Mutating a minibinder against an AraC/XylS-type protein

This site poses a problem of mixed chemistry. The target, an HTH AraC/XylS-type domain-containing protein from Pseudomonadota, offers a largely helical surface where aliphatic and aromatic side chains lie among histidines and arginines. A binder must cover the greasy parts without stranding the polar ones. All structures and binding outcomes here are computed, not measured.

Target sequence: MQALASPLEARILAPAIVREIYFRILMGEQGAAMRAALNQGSHFQKITRALRKIHDGFSDKLDVDSLARESGMSLPAFHLHFKQVTSTTPIQYIKAMRLHKARLLMIRSGMNAYTASNTVGYESSSQFSREFKRLFGRSPLEEVRQMRSVLRMHEGAGFS

Starting 63-residue minibinder: MMTEEEKEKEKIRKILMSIIIRLMKLYDEVVKNEGGSKEGKEKANFILHLITTTHMALKKLDE

The two are predicted to dock like this:
Amino acid sequence: MQALASPLEARILAPAIVREIYFRILMGEQGAAMRAALNQGSHFQKITRALRKIHDGFSDKLDVDSLARESGMSLPAFHLHFKQVTSTTPIQYIKAMRLHKARLLMIRSGMNAYTASNTVGYESSSQFSREFKRLFGRSPLEEVRQMRSVLRMHEGAGFS
Amino acid sequence: MMTEEEKEKEKIRKILMSIIIRLMKLYDEVVKNEGGSKEGKEKANFILHLITTTHMALKKLDE
Repeated sequence: MQALASPLEARILAPAIVREIYFRILMGEQGAAMRAALNQGSHFQKITRALRKIHDGFSDKLDVDSLARESGMSLPAFHLHFKQVTSTTPIQYIKAMRLHKARLLMIRSGMNAYTASNTVGYESSSQFSREFKRLFGRSPLEEVRQMRSVLRMHEGAGFS
Repeated sequence: MMTEEEKEKEKIRKILMSIIIRLMKLYDEVVKNEGGSKEGKEKANFILHLITTTHMALKKLDE
């Protein structure tokens, strides 16, 4: 399908199309060469390093000022380029990433909500449940049940 | 009009949801097959990043 069917459609779809292409290249084809080409921008490399720190320390108390400083960027530059890469702010990204990781832990590992919340750095189960519901629209138990059903329907006989 | 714009948003929503589901399946596969290695953990973290940013795009579509 052409991405130029309308100006609105192009603005919304282009980031998703780029992520689909980047994912396909990274995982299956000339990933090493394409990663090198994508790393030509010094700001992209710095944001990628910041994302690695966020993921490696996802359960820790992460400070945006510290992430910017360690990335060698002013705070305004960090926010600008972080949004270009992730489409959101550092604080909202960390929250969403933690909640998505908790969801995956519960779905894949059978981890209960209390254990998953602690694993991803929440000190309060009530805060975890509230923010989880805000992001996914359902409680942790309801969302896990629904997503297991959805994933089961798409499994078929093997991955065909 | 309003109906046409709403149809375009629903197409985009379905595409983003499909991408998220495929990424969740890939995440599970990488963790299962490679989760014990540093390289496998880095792959899983990158897939998690893609899930997170794709979901952010989905949320902004509804705003």

Each mutant is built on and compared with the working design, the best one so far.

1. Engineered into the starting design, Leu26Ala is predicted to loosen binding. Neither side chain at this helix 1 position holds a steady contact with the target, but the binder's His49 and Thr53 stop packing against target Tyr93. Any effect is presumably indirect, and Leu26 stays.

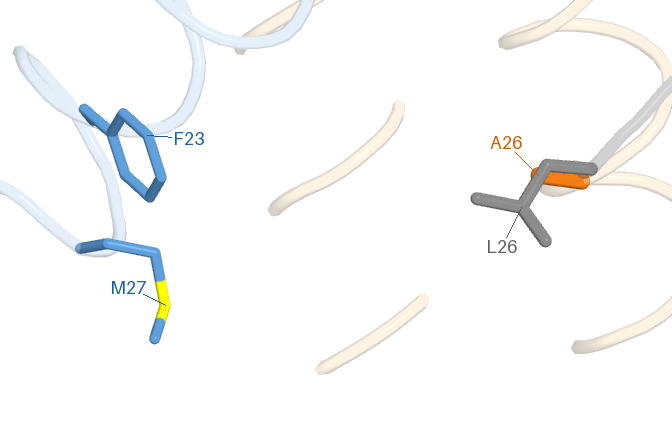
Leu26Ala near target Phe23 and Met27, with the old side chain gray, the new one orange and target residues blue. These views use one predicted model apiece and draw its polar contacts as dashes; the text follows the consensus of the predictions, so the two can differ.

2. The Leu26Tyr, Thr53Glu, His55Leu mutant is a much weaker predicted binder, with no reliable placement on the target. In helix 2, binder Thr53 had packed against target Thr86 and Tyr93, while binder His55 hydrogen-bonded to His100 and lay against Leu135 and Phe136. Glutamate may bring charge into a packed spot, and leucine cannot make that hydrogen bond, but neither can be blamed alone. All three mutations are dropped.

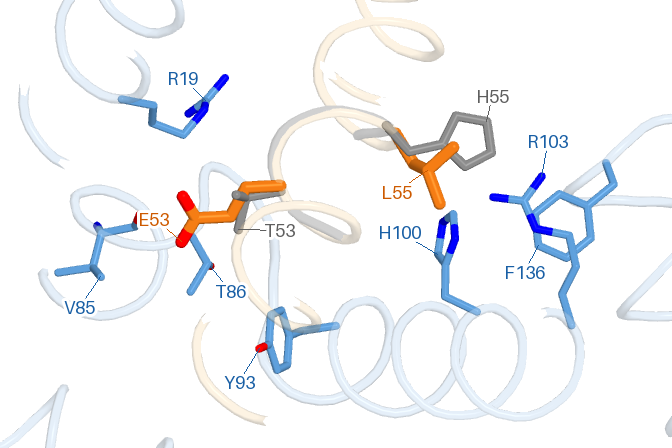
His55Leu and Thr53Glu overlaid on the earlier pose, with target Thr86, Tyr93, His100 and Phe136.

3. With Phe46Leu, predicted affinity is maintained. Neither residue steadily touches the target from this helix 2 position. Binder Thr53 slips off target Thr86 and Tyr93 at no evident cost, and the working design is unchanged.

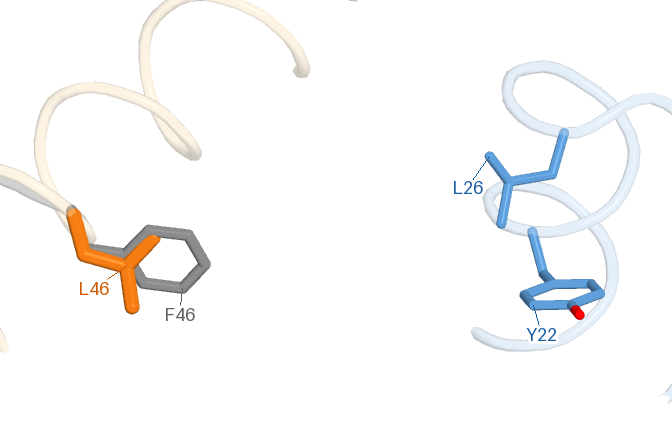
Phe46Leu with target Tyr22 and Leu26.

4. The Leu48Gln mutation greatly loosens modelled binding and is discarded. Leucine, on helix 2, nests among target His55, Met97, His100 and Lys101, whereas the mutant finds no dependable pose. A polar amide probably pays too much to shed its water there.

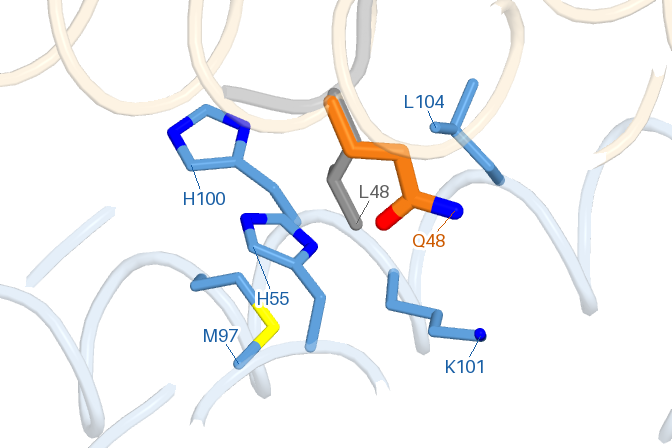
Leu48Gln overlaid on the earlier pose, among target His55, Met97, His100 and Lys101.

5. The Ser18Asp mutant is a stronger predicted binder and becomes the working design. The helix 1 serine had no lasting target contact, and aspartate only grazes Ile17 and His154. Binder Ile19 gains packing on target Ile21, while binder Thr53 loses it on Thr86 and Tyr93. These shifts do not clearly explain the gain.

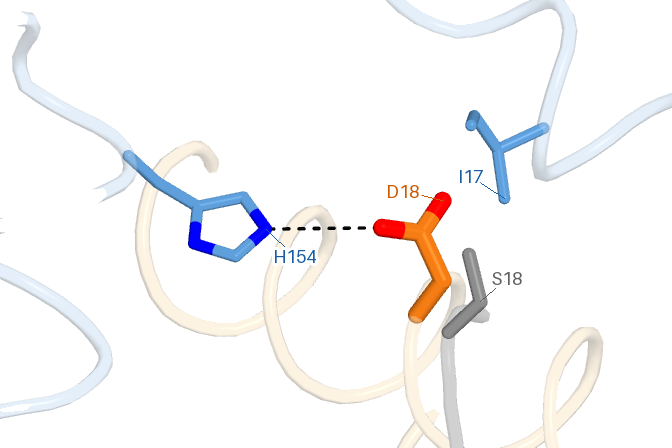
Ser18Asp with target Ile17 and His154.

6. With Met56Ala, computed affinity falls sharply, and no convincing complex emerges. In the working design, this methionine reaches from helix 2 to target Thr88 and Tyr93. A methyl group is probably too short to cover that surface, so Met56 stays.

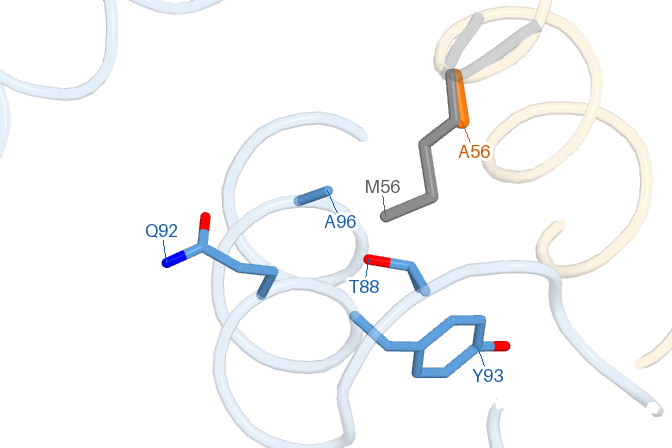
Met56Ala overlaid on the earlier pose, with target Thr88, Gln92, Tyr93 and Ala96.

7. Together, Asp28Ser, Phe46Glu and Thr52Asn are predicted to loosen binding severely, leaving the pose uncertain. Binder Asp28, on helix 1, had formed a salt bridge with target Arg108, and binder Phe46 had come to rest on Tyr22. Binder Thr52 had sat on helix 2 among target Tyr93, Ala96, Met97 and His100. Asparagine lacks threonine's methyl group and may suit that hollow poorly, but the effects cannot be separated. None is kept.

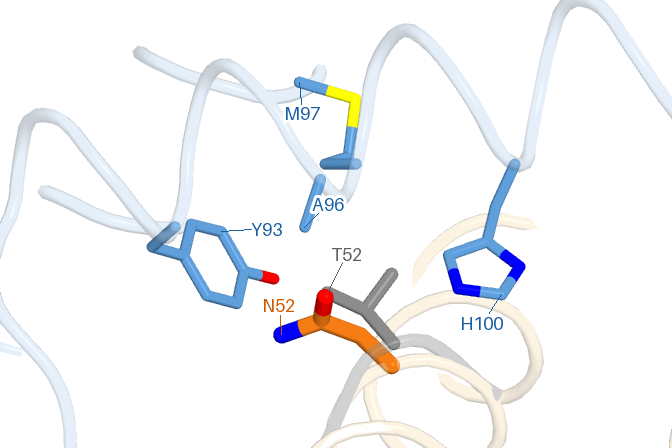
Thr52Asn overlaid on the earlier pose, among target Tyr93, Ala96, Met97 and His100.

8. The Ala57Gln mutant is a stronger binder by prediction and is carried forward. Alanine made no steady contact from helix 2, whereas glutamine packs against target Leu26. Binder Lys59 also gains a hydrogen bond to the backbone of target Leu135. The longer side chain plausibly extends the edge of the interface.

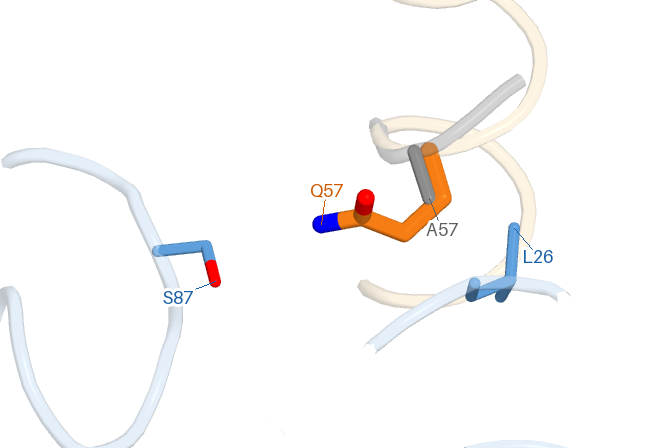
Ala57Gln with target Leu26 and Ser87.

9. With Arg22Lys, Leu26Lys and Thr53Val, predicted affinity increases, and all three enter the working design. Binder Arg22, on helix 1, had sat near the like charge of target Arg11, and binder Leu26 had lately packed on target Ile12; neither lysine keeps a steady contact. Val53 packs on target Tyr93, which threonine was by now only brushing. The pose shifts, and binder His55 loses its hydrogen bond to His100. Less repulsion and a greasier partner for the tyrosine could both help, though neither is tested alone.

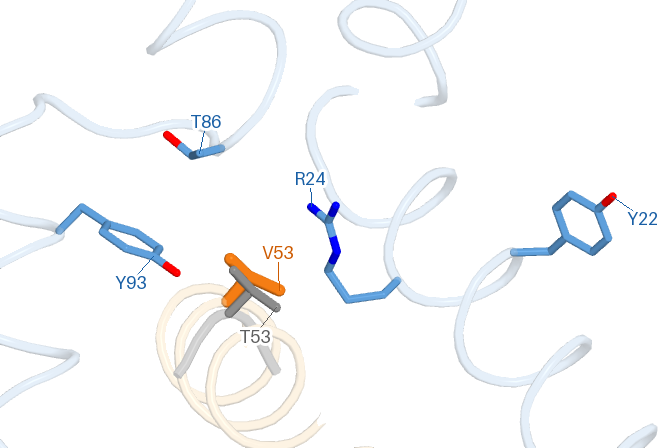
Thr53Val with target Tyr22, Arg24, Thr86 and Tyr93.

10. Asp28Asn preserves modelled binding and is not adopted. The neutral amide gives up the salt bridge to target Arg108, merely skimming that residue and Leu104. The binder repositions, and its Lys60 packs on target Ser87. The ion pair appears dispensable, perhaps because water competes for it.

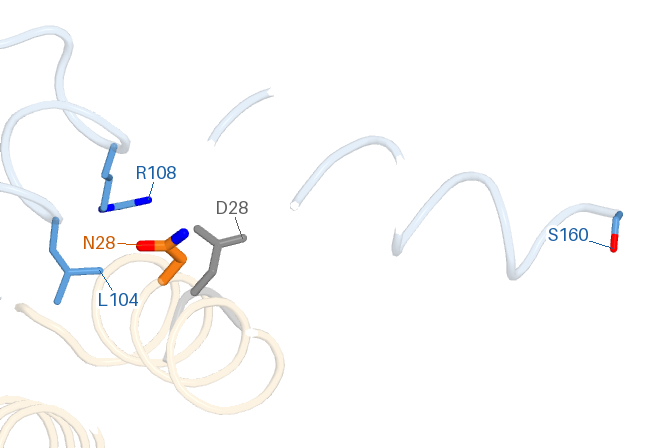
Asp28Asn with target Leu104, Arg108 and Ser160.

11. The Leu48Trp mutant is a far weaker predicted binder, with no trustworthy pose, and is set aside. The indole is probably too large for the space among target His55, Met97, His100 and Lys101. Taken with the glutamine result, this suggests a pocket that selects for both size and hydrophobicity.

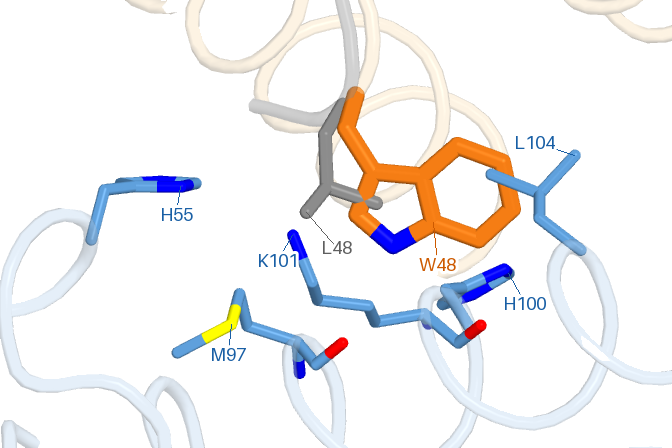
Leu48Trp overlaid on the earlier pose, among target His55, Met97, His100 and Lys101.

12. With Phe46Tyr, expected affinity is essentially unchanged. Phenylalanine has no steady contact at this stage, while tyrosine hydrogen-bonds to target Glu20. In the shifted pose, the binder's Ile12, Val53 and Lys60 gain packing on target Ile12, Ile17 and Ser87, respectively. The extra contacts bring no clear benefit, so Phe46 stays.

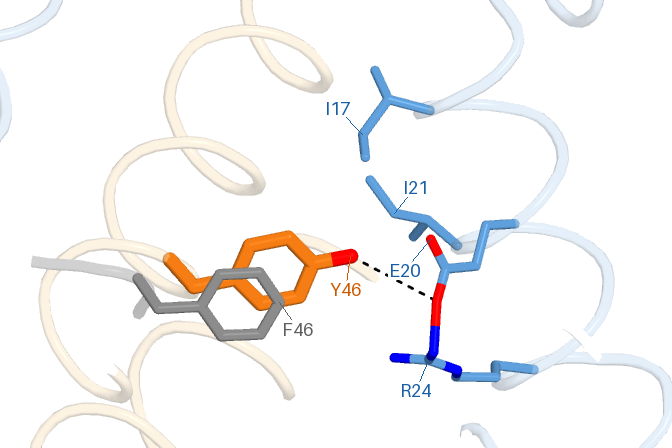
Phe46Tyr with target Ile17, Glu20, Ile21 and Arg24.

13. Ile12Leu is predicted to preserve binding. The helix 1 isoleucine only grazed target Met27; after a shift in pose, leucine packs on target Leu8 and Ile12, and binder Glu8 also meets Leu8. This peripheral packing seems to count for little, and the mutation is not kept.

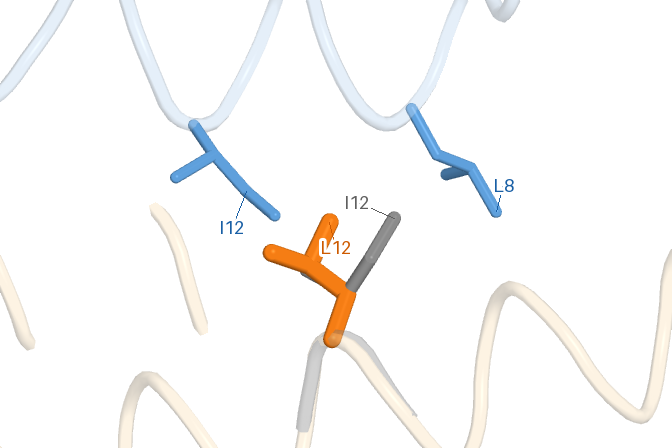
Ile12Leu with target Leu8 and Ile12, the old binder overlaid on the new pose.

14. The Val53Ala mutant is a much weaker modelled binder. Valine packed on target Tyr93, but alanine meets Ile17 instead as the pose moves, and binder Met56 also loses Tyr93. New contacts from binder Ile12 to target Leu8 and Ile12, and from binder His49 to target His55, do not compensate. A branched side chain here, whether threonine or valine, may help seat helix 2. Val53 is retained.

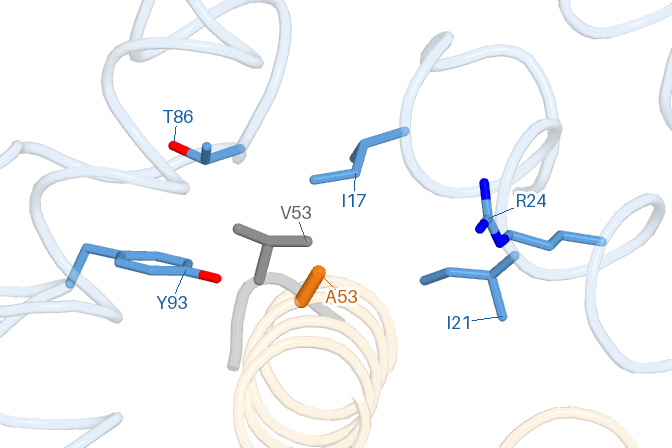
Val53Ala with target Ile17, Ile21, Arg24, Thr86 and Tyr93.

15. With Lys32Trp, computed affinity holds level. Although the pose shifts, both side chains do no more than brush target Arg108 from helix 1. The ring apparently finds nothing to bury itself against, and lysine stays.

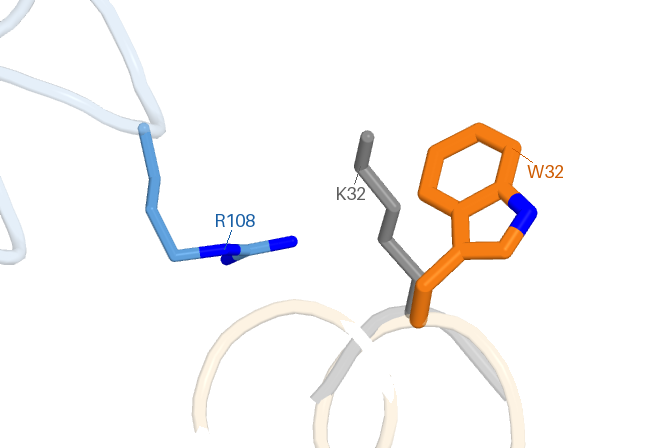
Lys32Trp with target Arg108, the old binder overlaid on the new pose.

16. Engineered into the current working design, Phe46Leu again preserves predicted binding. The pose moves, but neither residue has a lasting target contact, consistent with a tolerant position. The mutation is not adopted.

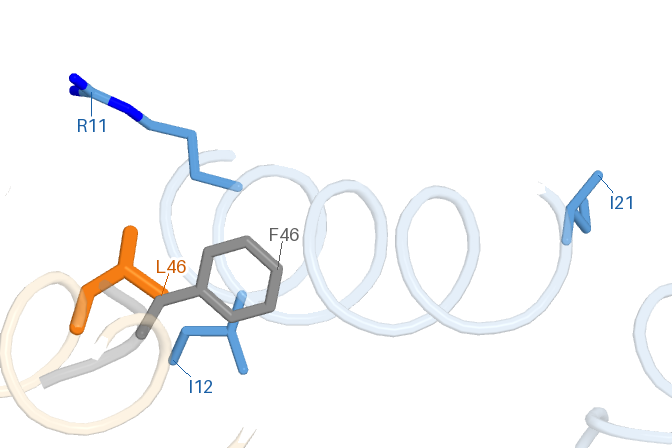
Phe46Leu with target Arg11, Ile12 and Ile21.

The best design overall is mutant 9, carrying Ser18Asp, Arg22Lys, Leu26Lys, Thr53Val and Ala57Gln. It is predicted to bind far better than the start, through a confidently modelled interface.

Final sequence: MMTEEEKEKEKIRKILMDIIIKLMKKYDEVVKNEGGSKEGKEKANFILHLITVTHMQLKKLDE

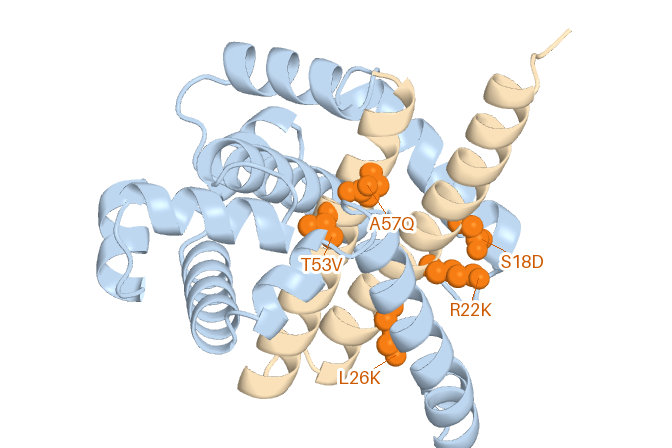
The final complex, target pale blue and binder pale orange, with side chains that differ from the start as orange spheres.

For this target, the predictions favor a closely fitted, largely nonpolar face on binder helix 2. Position 48 wants a leucine-sized hydrophobe among target His55, Met97, His100 and Lys101. Position 53 suits a branched residue such as valine against Tyr93, and position 56 a long nonpolar chain reaching Thr88 and Tyr93. Binder Thr52 and His55 flank target His100 and are prudent to keep, though each was changed only in combination. The binder's His49 hydrogen bond to Tyr93 and its Met24 and Tyr27 packing on Leu104 complete the modelled core, but are untested.

At the edges, the predictions favor aspartate at binder position 18 and glutamine at 57, while positions 12, 28, 32 and 46 tolerate the single mutations tried. They argue against a polar or oversized residue at 48, against trimming 53 or 56 to alanine, and against assuming that every added peripheral contact strengthens binding.